# Side-chain choices in a minibinder against a DUF6984 protein

A tryptophan on a β-strand was the most distinctive residue of this binding site, offering a broad aromatic surface among aliphatic and acidic side chains. It belonged to the target, a DUF6984 domain-containing protein from Pseudomonadota.

The target sequence, which may be one domain of that protein: MRQIDPKEKRLIAFLALAGGVQLSLPARQRVWVVNQEMGSIRADYCPAGCRVLSVASHEFEDDDEVPIIASLLLTEDGRFGELDFWKINDEPIISWPVAPSL

The starting design, an 88-residue minibinder: NVIREEIGSFVVPAPGGARIKVLITIKQTEDGYKANAVFYVLRPGGARILMRRLTLEAPADVSYEEFLRRLRARIDEALAELKEELAQ

Modelled complex:
């Protein structure tokens, strides 16, 4: 269990904006890593069995040109639930997605 | 060893002015086949939403042609289900 990384917060904000989703993320949100290879995280109040729904996704390209899908999932009551990363060939991610700088 | 690795995508129309993009990977090794498909719903003025993820595996003794037939059937089924959901 750890505090959310600033890069993770920026990516969640990017996905929420892209998805037209109103999301209030606490400044000191705690998370746990669901998948070490992909780096997917869940909110501390959202254990493995917690129900989450995808509300936005974005394709990024890894350094080997294979797409990585970053997805924002919310709990049933609309809070941050999960930030999911999935490289579509199931190989380890080389360069983790970051929100575009603007 | 990897015998074959392919990545592809296509887009189909869906109800309500939506479109569905399907992004597919196929990997064949000496141990068999694994394919992944992800289905995105694209709405006018809206963001992409990941609606479905599909994985299909088969043993090495299945031909590539037969594996593709199985994969197509699974993708067609998922597309039909997504289109019904979008028609609500």
């Amino acid at each position: 269990m750890r505090q959310i990384d600033p890069k993770e917060k920026r990516l969640i904000a990017f996905l929420a904006l892209a998805g037209g989703v109103q999301l209030s993320l606490p400044a000191r949100q705690r998370v746990w890593v669901v998948n070490q290879e992909m780096g997917s995280i869940r909110a501390d109040y959202c254990p493995a069995g917690c129900r989450v729904l995808s509300v936005a996704s974005h394709e990024f390209e890894d350094d080997d040109e294979v797409p990585i899908i970053a997805s924002l999932l919310l709990t049933e009551d609309g809070r941050f639930g999960e930030l999911d990363f999935w490289k579509i060939n199931d190989e380890p991610i080389i360069s983790w997605p970051v929100a575009p700088s603007l | 060893n990897v015998i074959r690795e392919e990545i592809g995508s296509f887009v189909v129309p869906a109800p309500g002015g939506a479109r569905i993009k399907v992004l597919i990977t196929i990997k064949q090794t000496e141990d068999g086949y694994k394919a992944n498909a992800v289905f995105y719903v694209l709405r006018p003025g809206g963001a992409r939403i990941l609606m479905r993820r599909l994985t299909l595996e088969a043993p090495a003794d299945v031909s590539y042609e037969e594996f593709l037939r199985r994969l197509r059937a699974r993708i067609d089924e998922a597309l039909a289900e997504l289109k019904e959901e979008l028609a609500q």

All structures and effects on binding were computed rather than measured.

The binder approached the site mainly with its β-strands. Besides the tryptophan, W86, the target presented the hydrophobic V66, P67 and I69, the acidic E59, and a loop running from I88 to E91. Each variant changed one binder residue in the baseline, meaning the best design up to that point, and was compared with it.

## 1. T25A

Binder T25, on strand 2, lay against target I88 and N89 and hydrogen-bonded to the I88 backbone. The alanine variant outperformed the starting design in silico and became the baseline.

A25 kept both neighbors without the hydrogen bond, while binder L23 lost contact with target P67. Threonine's hydroxyl or branched shape may have suited this spot poorly. A hydrogen bond does not always repay the cost of taking a polar group out of water.

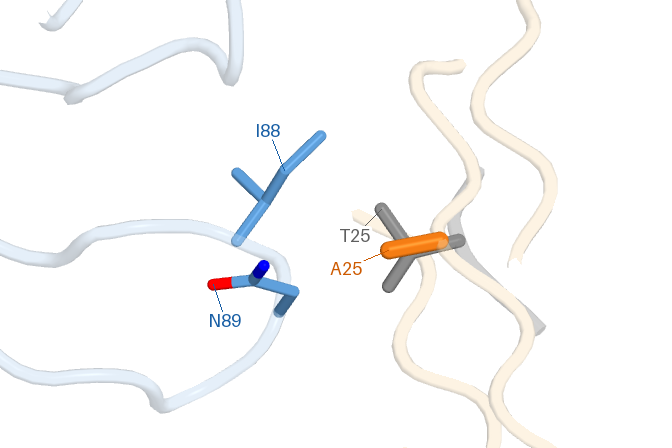
T25A beside target I88 and N89, with the old side chain in gray, the new one in orange and target residues in blue. Throughout, dashed lines are the polar contacts of just the one model drawn; only those that persist from model to model count as bonds in the text.

## 2. Y40L

In the baseline, binder Y40 on strand 3 only grazed target E59 and I69. Replacing it with leucine brought a large predicted gain, and the change was carried forward.

L40 settled against both residues. Contacts also formed elsewhere: binder L23 with target P67, binder V38 with target I88, and binder L50 with target I69. This spread suggested that the bulky ring had kept the surrounding surfaces from fitting closely.

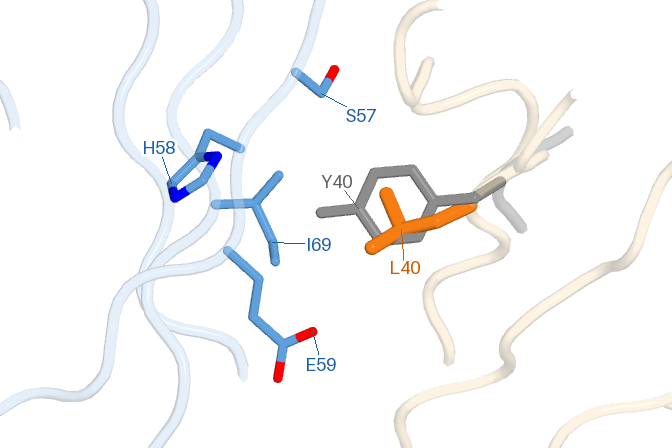
Y40L with target S57, H58, E59 and I69.

## 3. K21Y

Tyrosine replaced binder K21, a strand 2 residue that rested on target E59 and formed a salt bridge with it. The change was predicted to be neutral, so the baseline kept lysine.

Y21 made no consistent contact with the target. The salt bridge probably contributed little, as is common when water competes for both charges.

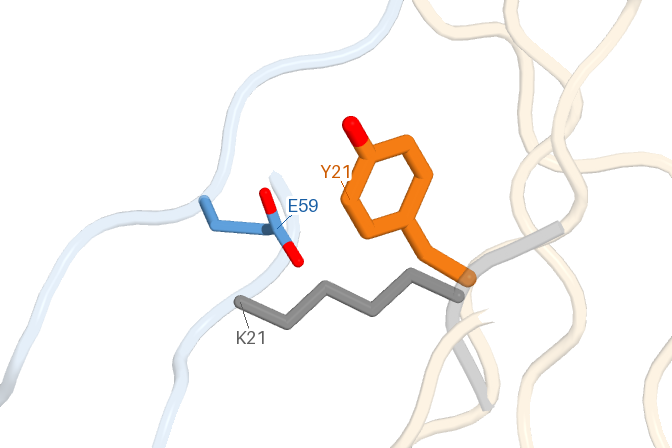
K21Y next to target E59.

## 4. A47V

Binder A47 sat in a loop, touching target A56. Valine there was predicted to be tolerated, with no advantage, and was not retained.

V47 met G19, in a target helix, instead. One small contact seemed to have been traded for another of similar worth.

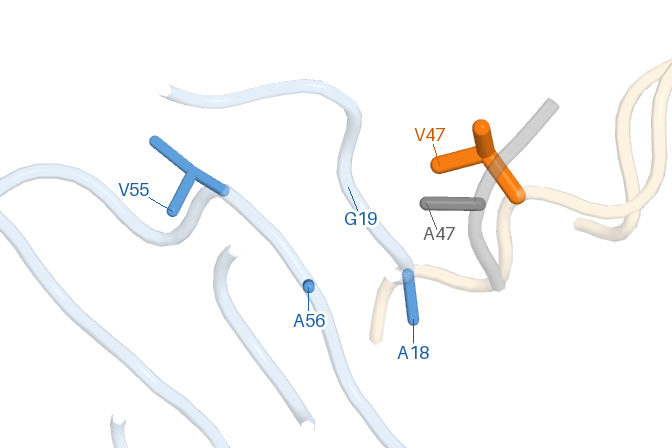
A47V among target A18, G19, V55 and A56.

## 5. R53K

On strand 4, binder R53 lay against target W86 and formed a salt bridge with target D84. The lysine variant performed about as well in silico, and arginine stayed.

K53 still reached W86 but lacked the salt bridge, and binder L23 lost its contact with target E59. The pairing with D84 therefore appeared dispensable.

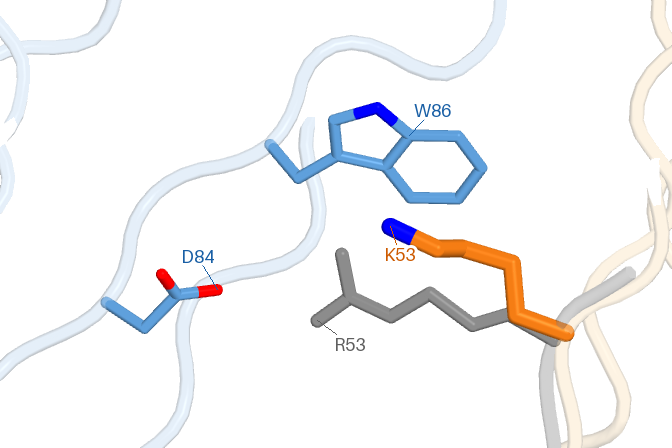
R53K with target D84 and W86.

## 6. A47I

The binder's loop alanine, in contact with target A56, was next changed to isoleucine. Neither a gain nor a loss was predicted, and the baseline stood.

Like valine, I47 touched target G19. Together the two variants suggested that extra hydrophobic bulk earned little at this position.

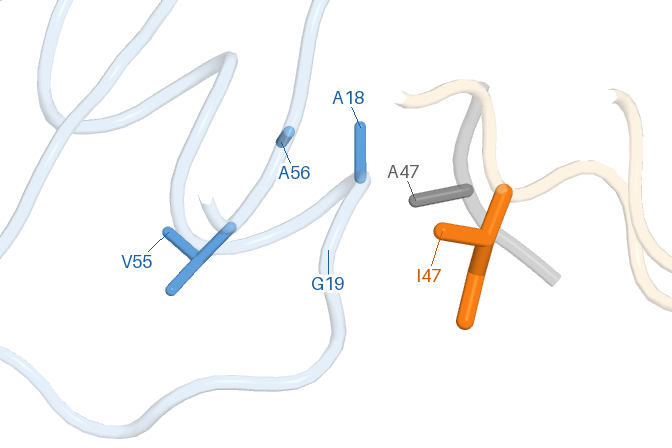
A47I among target A18, G19, V55 and A56.

## 7. K34R

Binder K34, on strand 3, formed a salt bridge with D90 in the target loop. Arginine was predicted to be neutral and was not adopted.

R34 made the same bridge. Either positive group, ammonium or guanidinium, apparently served the aspartate equally well.

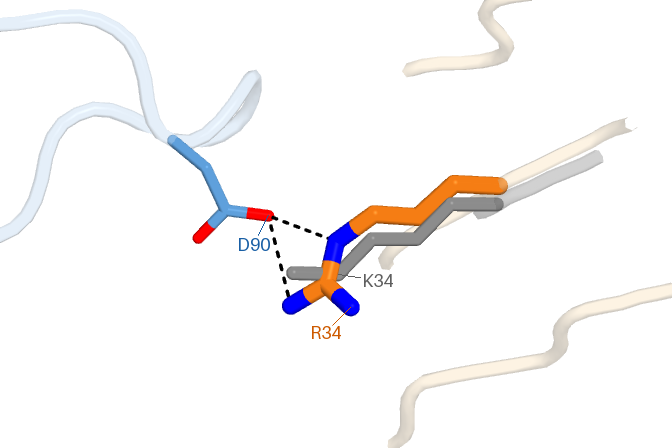
K34R beside target D90.

## 8. I49D

This change put a negative charge on binder strand 4, where I49 had leaned on target V55. The variant came out about level in silico, leaving isoleucine in place.

D49 only brushed target V55, A56 and S57. Binder V38 switched from target I88 to I69, binder L40 lost I69, and the backbone hydrogen bond between binder R48 and target S57 disappeared. The contacts did not explain why these losses cost so little.

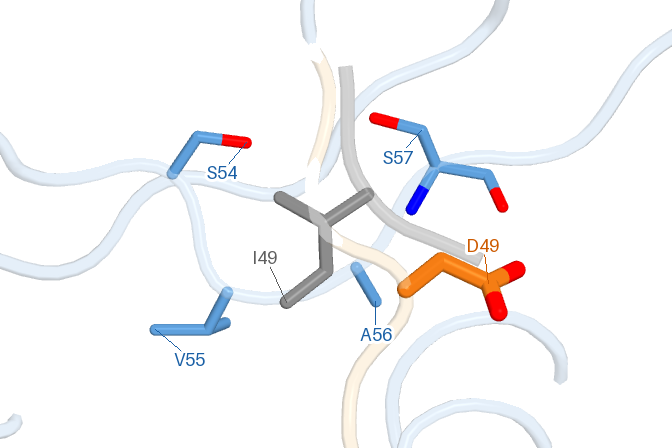
I49D alongside target S54, V55, A56 and S57.

## 9. A25Y

Binder A25, which contacted target I88 and N89, was replaced by the much larger tyrosine. The change was predicted to be tolerated but no better, so alanine remained.

Y25 kept the same partners, although binder E5 lost its hydrogen bond to target N89 and binder L23 parted from target P67. Since a large ring did about as well as a methyl group, alanine's earlier advantage over threonine was unlikely to be a matter of size alone.

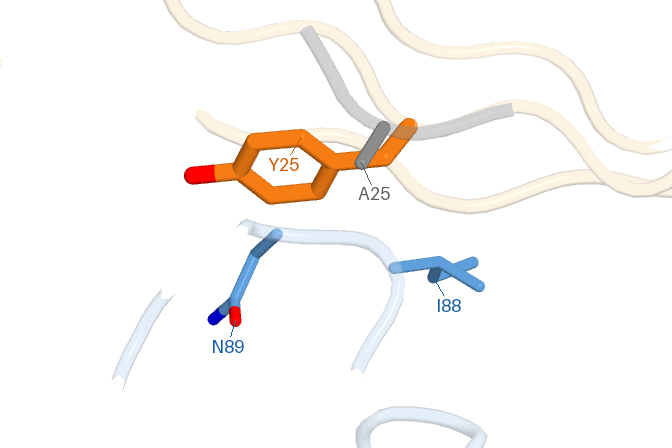
A25Y with target I88 and N89.

## 10. N36R

Binder N36, on strand 3, touched target W86 and hydrogen-bonded to both D90 and the I88 backbone in the target loop. With arginine in its place, the design underperformed in silico, and the baseline kept asparagine.

R36 lay against W86 and D90 and formed a salt bridge with the latter, but the bond to the I88 backbone was gone. The short amide probably matched the loop's geometry in a way that a long, flexible side chain could not, even with a complementary charge.

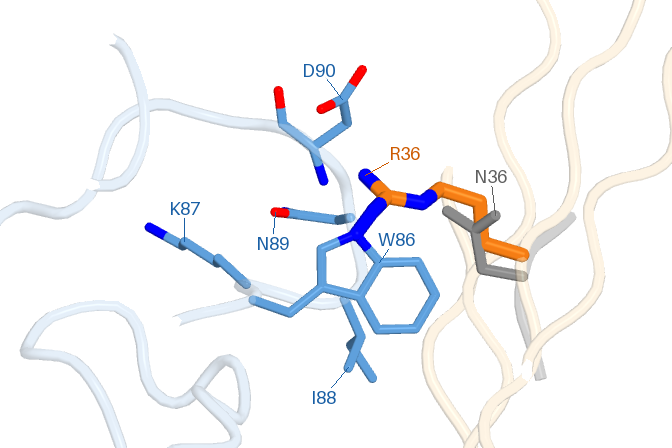
N36R with target W86, K87, I88, N89 and D90.

## 11. E5D

On strand 1, binder E5 hydrogen-bonded to target N89. Shortening it to aspartate was predicted to be neutral, and the change was set aside.

D5 kept the charge but scarcely reached N89, which implied that this hydrogen bond added little.

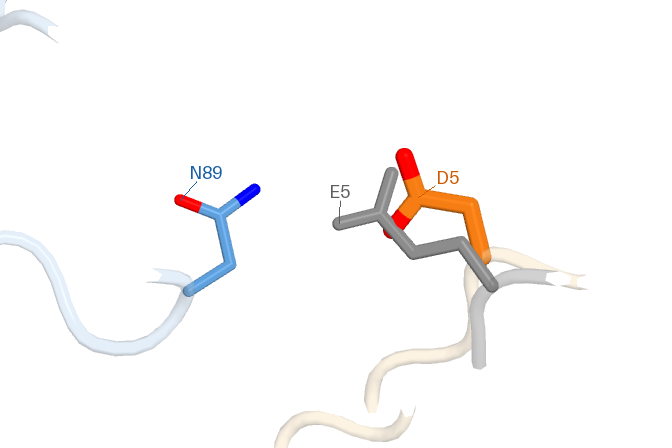
E5D near target N89.

## 12. V38A

Binder V38, on strand 3, was in contact with target W86 and I88. Trimming it to alanine was predicted to be beneficial, and this variant became the baseline.

A38 touched only W86, but its neighbors found new partners. Binder L50 reached target W86, and binder L23 exchanged target P67 for I69. The smaller side chain may have made room for these leucines to fit the hydrophobic surface better.

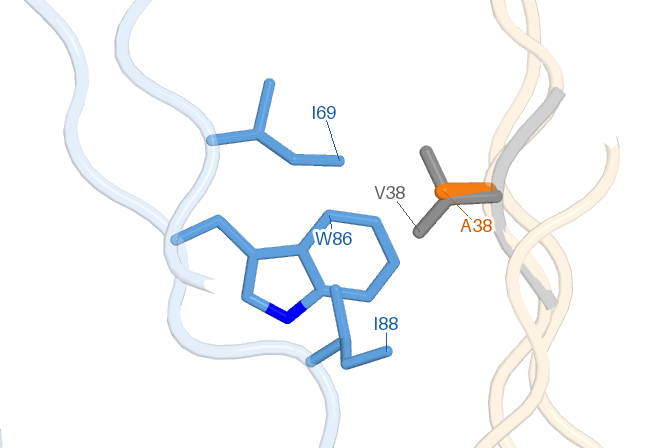
V38A with target I69, W86 and I88.

## 13. L40V

Binder L40, lying against target E59 and I69, was shortened to valine. The computed result was essentially unchanged, and leucine stayed.

V40 made only glancing contact with I69, and binder L23 moved from target I69 back to P67. The large predicted gain from Y40L may thus have owed more to removing tyrosine than to leucine's own contacts, though valine was tested only with A38 present.

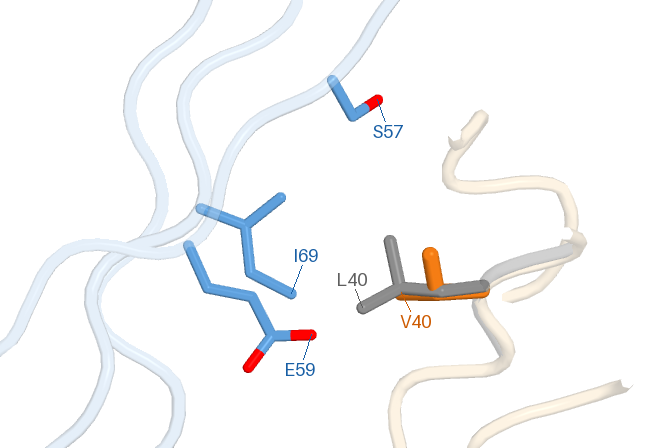
L40V with target S57, E59 and I69.

## 14. K34R

Arginine again replaced binder K34, the salt-bridge partner of target D90, this time in a baseline containing A38. It was again predicted to be neutral and was not kept.

R34 preserved the bridge. The change farther along strand 3 had apparently created no preference between the two basic residues.

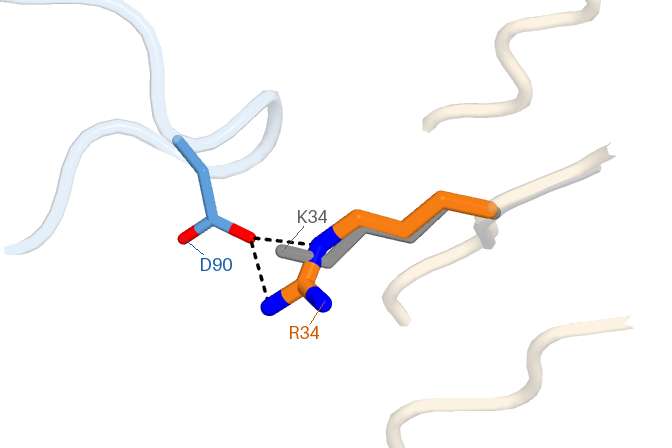
K34R and target D90.

## 15. I7T

Binder I7, on strand 1, rested on target V66 and P67. Threonine, smaller and more polar, roughly matched it in silico, so the baseline was unchanged.

T7 only skimmed those residues, and the hydrogen bond from binder E5 to target N89 was lost. This hydrophobic contact seemed to be a minor part of the interface.

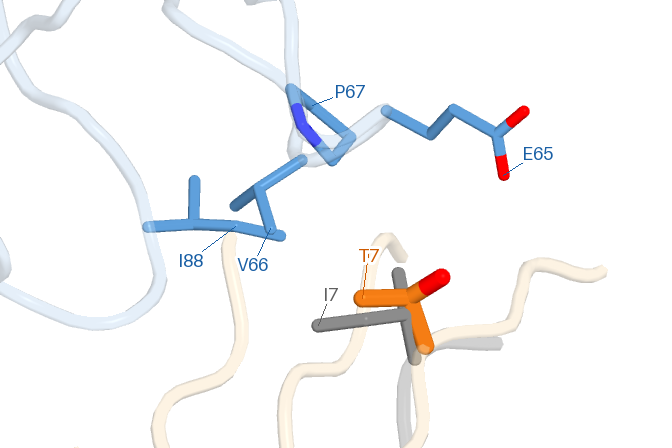
I7T with target E65, V66, P67 and I88.

## 16. I49K

A positive charge was introduced at binder I49, the neighbor of target V55. Lysine was predicted to be tolerated without benefit, and isoleucine was retained.

K49 still contacted V55, plausibly through the hydrocarbon part of its side chain. With hydrophobic, acidic and basic residues all faring alike, the position appeared permissive.

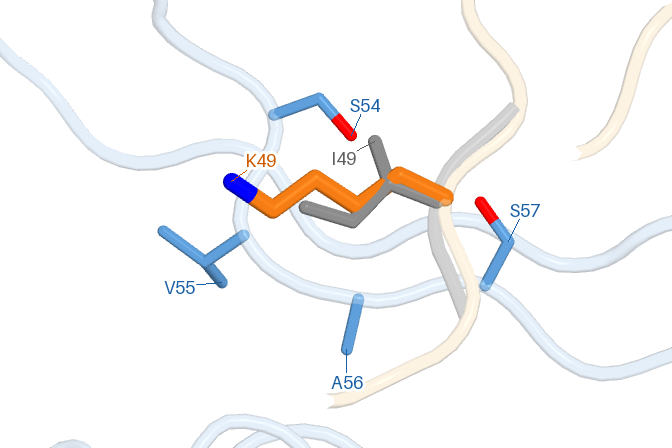
I49K alongside target S54, V55, A56 and S57.

## The final design

The best design was variant 12, which carried T25A+Y40L+V38A. It outperformed the starting design in silico by a wide margin, and its interface was predicted with confidence.

Its sequence: NVIREEIGSFVVPAPGGARIKVLIAIKQTEDGYKANAAFLVLRPGGARILMRRLTLEAPADVSYEEFLRRLRARIDEALAELKEELAQ

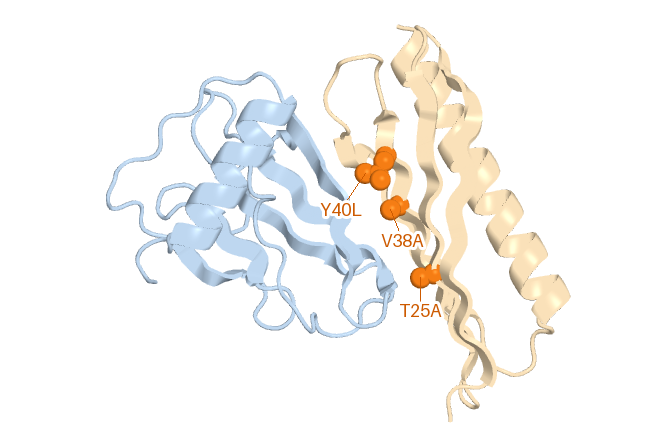
The whole final complex, with the target in pale blue, the binder in pale orange and the side chains that differ from the start as orange spheres.

## What this target wants from a binder

The predictions favored compact aliphatic side chains on binder strand 3: alanine at position 38, facing target W86, and leucine or valine at 40, facing target I69. Binder L23 and L50 completed this hydrophobic patch, though neither was varied. Against the target's I88–D90 stretch, the predictions favored a hydrogen-bonding asparagine at binder position 36 and alanine at 25, where tyrosine did about as well.

The other tested binder positions were more forgiving. Lysine and arginine were interchangeable at 34, opposite target D90, and at 53, opposite target W86. The changes tried at 5, 7, 21, 47 and 49 made little predicted difference.

The binder residues to avoid, by these predictions, were tyrosine at 40 above all, along with threonine at 25, valine at 38 and arginine at 36. Overall, the predictions favored a close, uncrowded fit around target I69, W86 and I88 over added bulk or extra salt bridges.